# Side-chain swaps in a nanobody against acylphosphatase

The target is a bacterial acylphosphatase: MKQSSRERLVADVHGRVQGVGFRVYVHDVAQALGISGSVKNCRDGSVRVEAEGPRDLLDRLLLALRAGPPAARVERVTEAWSEARGVERFTILPM

The starting nanobody, numbered sequentially along its chain: EVQLVESGGGVVQPGRSLRLSCAASGFTISSDNMHWVRQAPGKGLEWIGNIKPDGSTNYNPSLKSLVTISRDDSTNTLYLQMNSLRAEDTAIYYCARVPNGPRGSPAALFYWGKGTLVTVSS

Folding the sequences together gives this model.
Amino acid sequence: MKQSSRERLVADVHGRVQGVGFRVYVHDVAQALGISGSVKNCRDGSVRVEAEGPRDLLDRLLLALRAGPPAARVERVTEAWSEARGVERFTILPM
Amino acid sequence: EVQLVESGGGVVQPGRSLRLSCAASGFTISSDNMHWVRQAPGKGLEWIGNIKPDGSTNYNPSLKSLVTISRDDSTNTLYLQMNSLRAEDTAIYYCARVPNGPRGSPAALFYWGKGTLVTVSS
């Protein structure tokens, strides 16, 4: 049982980030880290990631978002932090 | 064994410049996305910037005019140049590897250094 509080990250990833395998990339990173949440393409061309877990693992996820898969060009990532809501899985959401 | 060792931290006066190094072993730094991050006391992790395998860089917009990331492939070393240091730049500075793997890059290959402390104090 972890003593540190779990946190929630909402990140919006901007740049050339859709149609480049970004959502699968995020899903694979989240699974490897044990992070729950979701990823979806947004109509404005960005990718929205919502993630919950220990802060140190979410920080690693953020590094992965700023890197992106090989075909991506990540220009900006925004972050918003809050308390975890208790989401248990990581899901790729439809557009 | 993959290792990242940061160095070059210390106490420095405001307005000065400082170059940090990150010596890498167990992998070739030009093969992966390499990042610099920092953590000020009591604060969350702040991303400084990265350098991609093709040599292109991207920076935190709030720091862009103050920092430069470079690497020397012959010594397998990553650098962070910081200029015009201010008290708010006091932090532990880390380099980090995010592997550029073929199948969506497994996060199990994330590596951090132990950090180097920079204290900006008059």
């Amino acid at each position: 049982m972890k003593q540190s509080s779990r946190e929630r990250l909402v990140a919006d990833v901007h740049g050339r980030v859709q149609g480049v395998g970004f959502r699968v990339y995020v899903h694979d990173v989240a699974q490897a880290l044990g992070i729950s949440g979701s990823v979806k393409n947004c109509r404005d061309g960005s990718v929205r990631v919502e993630a919950e877990g220990p802060r140190d693992l979410l920080d690693r996820l953020l590094l992965a978002l700023r890197a992106g898969p090989p075909a991506a060009r990540v220009e900006r990532v925004t972050e918003a932090w809050s308390e975890a809501r208790g989401v248990e899985r990581f899901t790729i959401l439809p557009m | 064994e993959v290792q990242l060792v940061e160095s070059g931290g210390g106490v420095v006066q405001p307005g000065r410049s400082l170059r940090l190094s990150c010596a890498a072993s167990g992998f070739t730094i030009s093969s992966d996305n390499m990042h610099w991050v920092r953590q000020a006391p009591g604060k969350g992790l702040e991303w400084i910037g990265n350098i991609k395998p093709d040599g292109s860089t991207n920076y935190n917009p709030s720091l862009k005019s103050l920092v430069t990331i470079s690497r020397d492939d012959s010594t397998n070393t990553l650098y962070l140049q910081m200029n015009s240091l201010r008290a708010e730049d006091t932090a532990i500075y880390y380099c980090a590897r995010v592997p550029n793997g073929p199948r969506g890059s497994p996060a199990a290959l994330f590596y951090w250094g132990k950090g180097t402390l920079v204290t900006v104090s008059s």

All structures and binding outcomes here are computed predictions, not measurements.

## 1. G104L and L109I

True or false: G104L with L109I strengthens binding.

Prediction: True, binding improves. Both swaps lie in CDR3, the binder's third binding loop. L104 rests against target D28, which glycine only grazed, and I109 brushes target V29 and A32, where leucine had no steady contact. Added nonpolar contact may help, though neither swap can be credited alone. This design becomes the current lead.

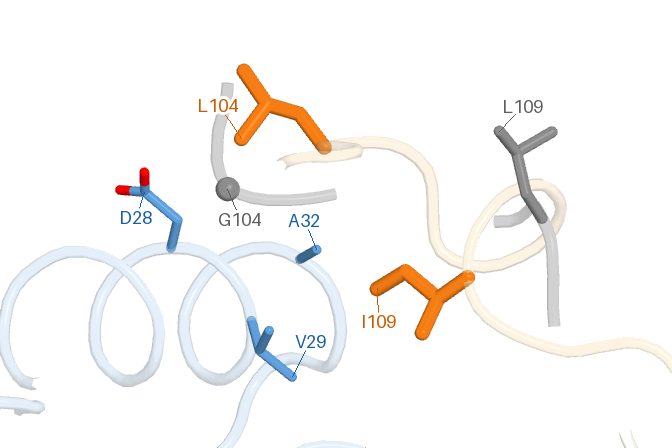
G104L and L109I, with old side chains gray, new ones orange, and target D28, V29 and A32 blue. The close-ups each come from a single predicted structure, whose polar contacts are dashed; the description keeps to bonds found in a majority of the models.

## 2. V98L and I109E

Up, down or flat: how does V98L with I109E affect binding?

Prediction: Down, sharply. In CDR3, L98 keeps valine's contact with target L63 but loses A67, while E109 loses the light touch on target V29 and A32. The binder shifts, perhaps because a longer side chain or a charge suits this nonpolar surface poorly.

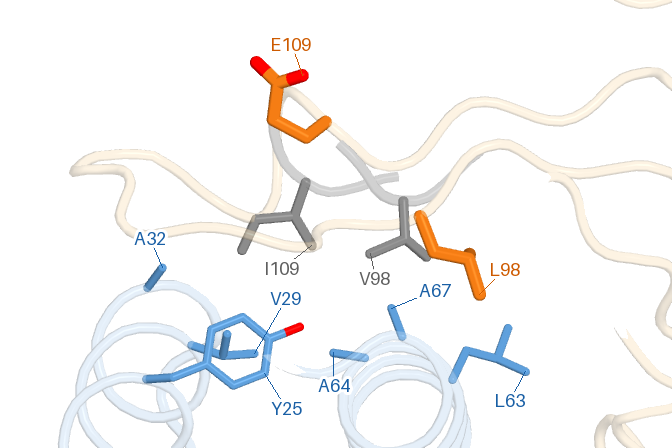
V98L and I109E with target V29, A32, L63 and A67.

## 3. P106R

Does P106R hurt binding?

Prediction: No, it helps. Arginine touches target A32 less than proline did, but elsewhere in CDR3, P102 gains target P70, and R103 gains target V24 and D28. Removing a rigid proline may let the loop settle better. The swap joins the current lead.

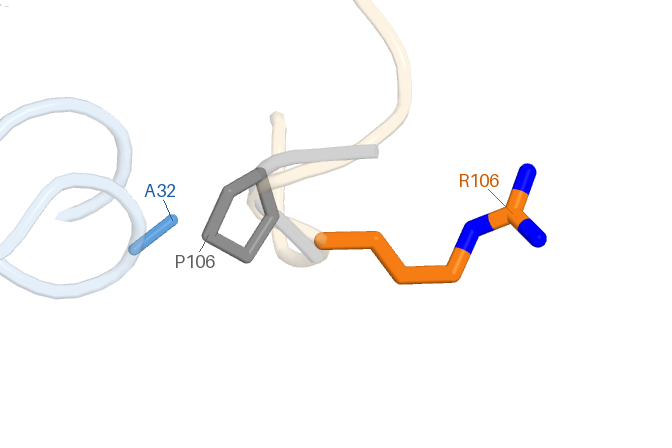
P106R with target A32.

## 4. K52Y, T57E and A108R

What is the verdict on K52Y, T57E and A108R?

Prediction: Beneficial. In CDR2, K52 hydrogen-bonded to the backbone of target A67; Y52 instead bonds to that of V74 and lies against R73, a dual role suited to a ring bearing a hydroxyl. The binder shifts, bringing framework V37, L45 and W47 onto target L63. Binder positions 57 and 108 make no steady contact before or after, but their contribution cannot be excluded. All three swaps carry forward.

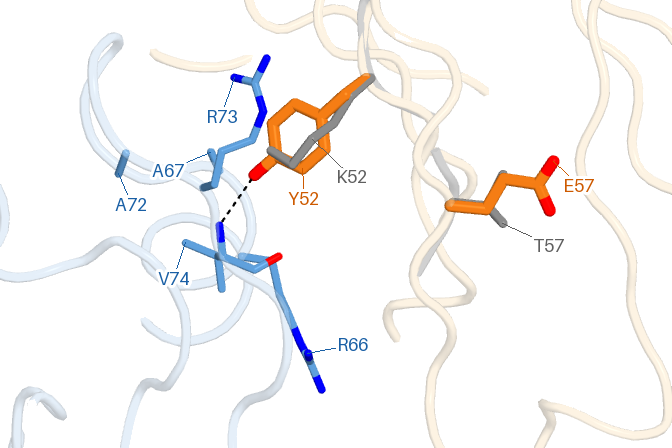
K52Y and T57E with target R66, A67, A72, R73 and V74.

## 5. M34F, P99H and S105R

What is the binding outcome of M34F, P99H and S105R?

Prediction: A large reduction. Neither position 34 in CDR1 nor 99 and 105 in CDR3 steadily touches the target, before or after, so contacts do not explain the loss.

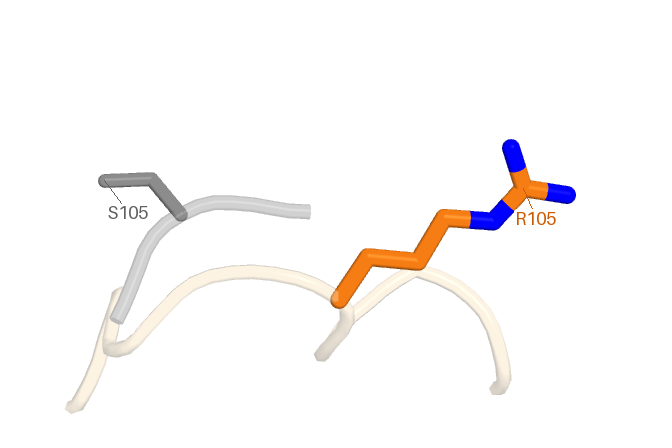
S105R, with no target residue close enough to draw.

## 6. Y52D and F110L

True or false: Y52D with F110L strengthens binding.

Prediction: False; binding gets much weaker. In the current lead, Y52 engages target R73 and V74, and CDR3's F110 covers target L63 and A67. The variant cannot be placed reliably, so its contacts are unknown. Losing either aromatic ring could be responsible.

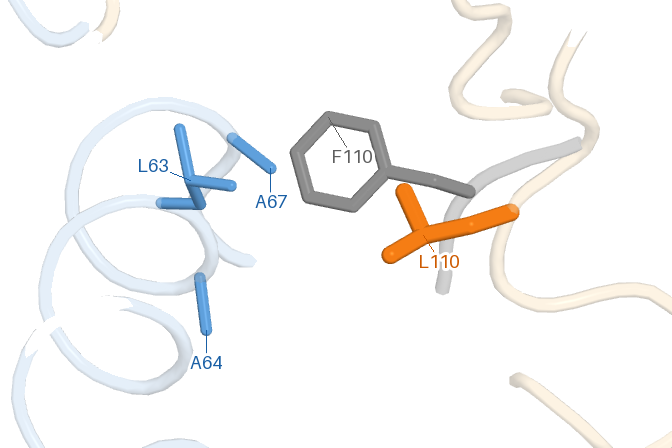
F110L laid onto the earlier pose, with target L63, A64 and A67.

## 7. D32H, P53D and V98T

Up, down or flat: where do D32H, P53D and V98T take binding?

Prediction: Far down. In CDR2, D53 forms a salt bridge with target R73 where proline had no steady partner. T98 keeps valine's contact with target A67, and CDR1 position 32 stays off the interface. Binder I109 loses target Y25, but with other contacts gained, the cause is unclear.

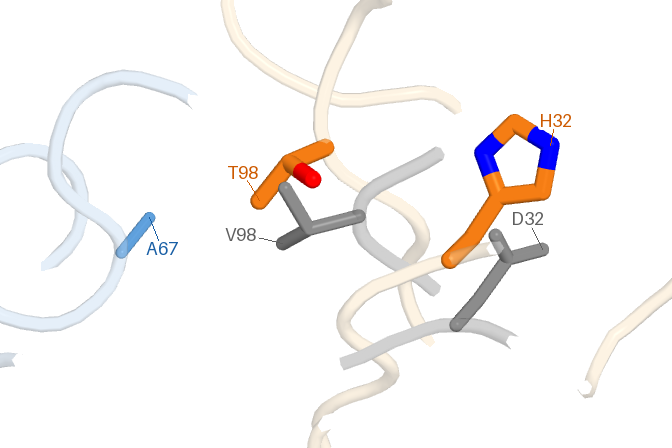
V98T and D32H with target A67.

## 8. D32H

Does D32H alone hurt binding?

Prediction: Yes, binding suffers badly. Neither side chain holds the target, yet the binder shifts: its L45 leaves target L63, and its V98 moves from target A67 to L63. The aspartate may matter indirectly, perhaps by shaping CDR1.

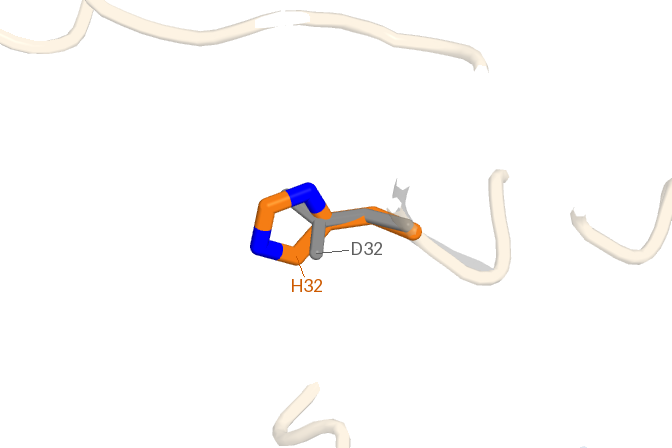
D32H, with no target residue near enough to show.

## 9. N33F, I109V and F110L

What is the verdict on N33F, I109V and F110L?

Prediction: Strongly detrimental. In CDR1, F33 presses on target A67, which asparagine only skimmed. However, V109 loses target Y25 and A64, and L110 trades target L63 and A67 for R60 as the pose changes. The smaller CDR3 side chains may underfill the nonpolar patch.

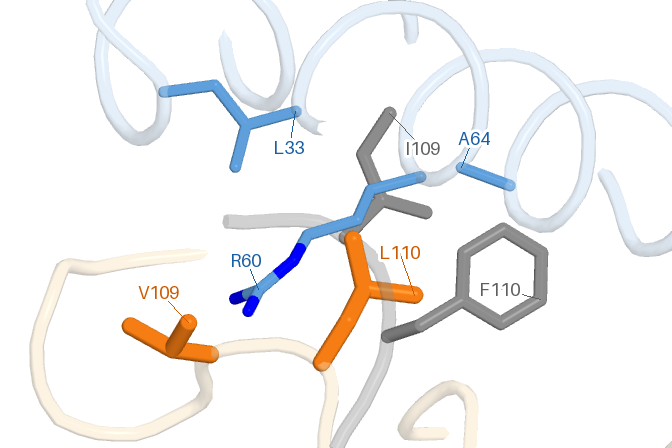
F110L and I109V with target L33, R60 and A64.

## 10. V98T and S105R

What is the binding outcome of V98T with S105R?

Prediction: A reduction. Binder position 98 still meets target A67, and 105 still has no steady partner. Threonine's hydroxyl may be unwelcome beside an alanine, though the contacts show no clear cause.

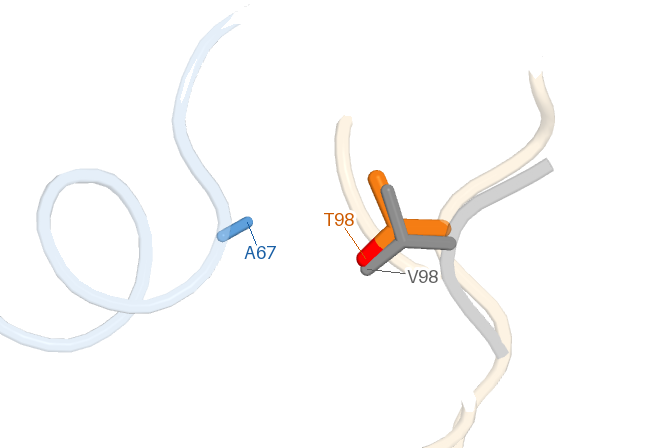
V98T with target A67.

## 11. H35N, R106Y and I109S

True or false: combining H35N, R106Y and I109S strengthens binding.

Prediction: False; binding gets far weaker. In the current lead, CDR1's H35 grazes target R66 and A67, R106 leans on target D28, and I109 sits against target Y25 and A64. None of the replacements keeps a steady contact, and the binder shifts. Any of these losses could contribute.

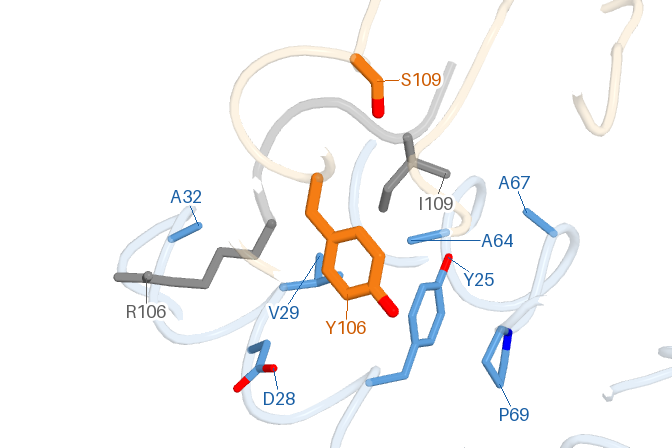
R106Y and I109S with target residues including Y25, D28 and A64.

## 12. I109F

Up, down or flat: how does I109F affect binding?

Prediction: Down, steeply. Phenylalanine loses isoleucine's hold on target Y25 and A64, the pose changes, and neighbouring binder F110 comes off target A67. Being hydrophobic is apparently not enough here; the ring may be the wrong shape for the space.

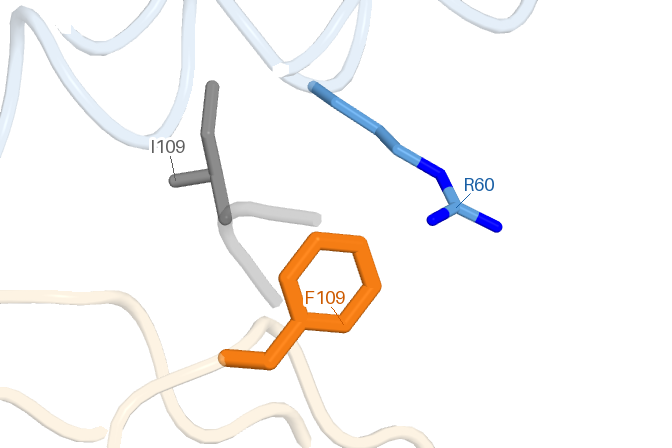
I109F with target R60.

## 13. N33D, R103S and F110H

Do N33D, R103S and F110H hurt binding?

Prediction: Yes, severely. In the current lead, N33 lightly touches target A67, R103 brushes target Y25, G68 and P70, and F110 covers target L63 and A67. No dependable arrangement emerges for the variant. A more polar ring at 110 is a plausible cause, but is not tested alone.

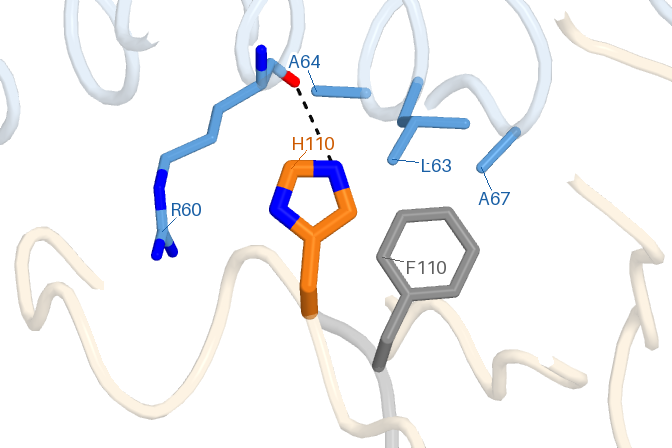
F110H with target R60, L63, A64 and A67.

## 14. V98T

What is the verdict on V98T alone?

Prediction: Strongly detrimental. Threonine meets target L63 and A64 instead of A67, and the shifted binder's L45 and W47 lose L63. The two side chains are similar in size, which points to polarity as the problem. Why the loss is milder alongside S105R is uncertain.

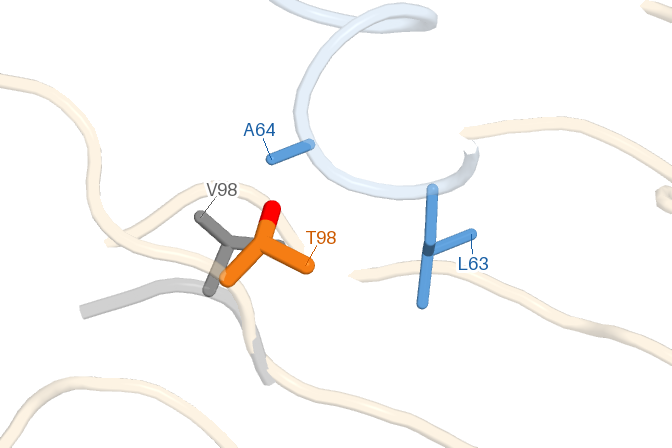
V98T with target L63 and A64.

## 15. H35Y, N58F and F110V

What is the binding outcome of H35Y, N58F and F110V?

Prediction: A large reduction. The swaps enlarge binder H35 near target R66 and A67, remove the ring covering target L63 and A67, and replace CDR2's N58, which hydrogen-bonds to the target V74 backbone and touches E75. The resulting pose is too uncertain to reveal new contacts.

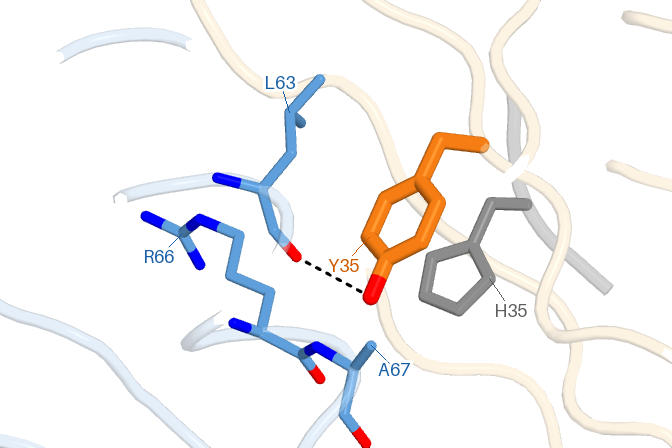
H35Y with target L63, R66 and A67.

## 16. S56D and P99H

True or false: S56D with P99H strengthens binding.

Prediction: False; binding is essentially unchanged. In CDR2, D56 gains a salt bridge to target R73 where serine had no steady contact, while binder position 99 stays unengaged. Binder N58 loses target V74 and E75, possibly cancelling the gain. The current lead stands.

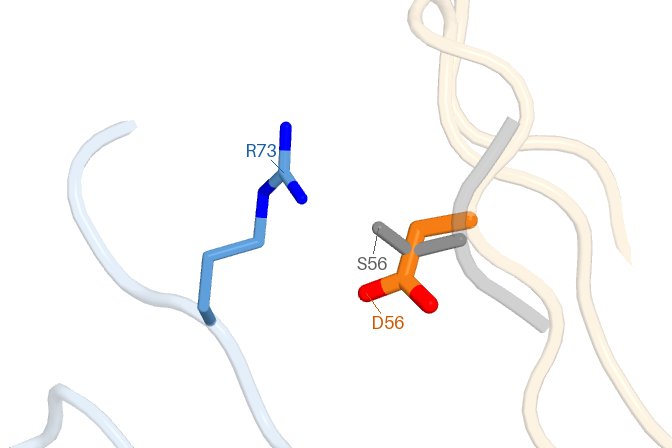
S56D with target R73.

## What does this target want from a binder?

The best design is design 4, predicted to bind far better than the start. It carries K52Y, T57E, G104L, P106R, A108R and L109I.

Its sequence: EVQLVESGGGVVQPGRSLRLSCAASGFTISSDNMHWVRQAPGKGLEWIGNIYPDGSENYNPSLKSLVTISRDDSTNTLYLQMNSLRAEDTAIYYCARVPNGPRLSRARIFYWGKGTLVTVSS

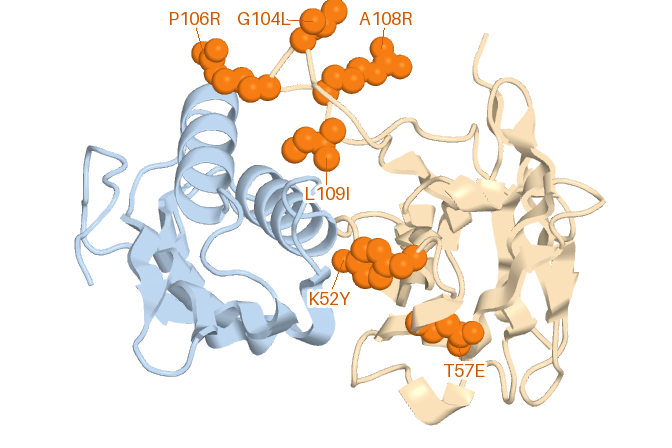
The final complex, with the target pale blue, the binder pale orange and changed side chains as orange spheres.

The predictions favor nonpolar cover for the target helix bearing L63, A64 and A67. Binder V37, L45, W47 and W112 gather around target L63, while V98, I109 and F110 extend the cover to target A67, A64 and Y25. Valine at 98, isoleucine at 109 and phenylalanine at 110 are favored, although 110 is only ever changed alongside other positions.

Beside this patch, the favored design uses Y52 and N58 to hydrogen-bond to the target V74 backbone, acidic D54 to pair with target R73, and arginine rather than proline at 106, near target D28.

The predictions argue against polar threonine at binder position 98, bulky phenylalanine at 109, and histidine at 32, even though that position has no steady target contact. Neither design that adds a further salt bridge to target R73 improves predicted binding.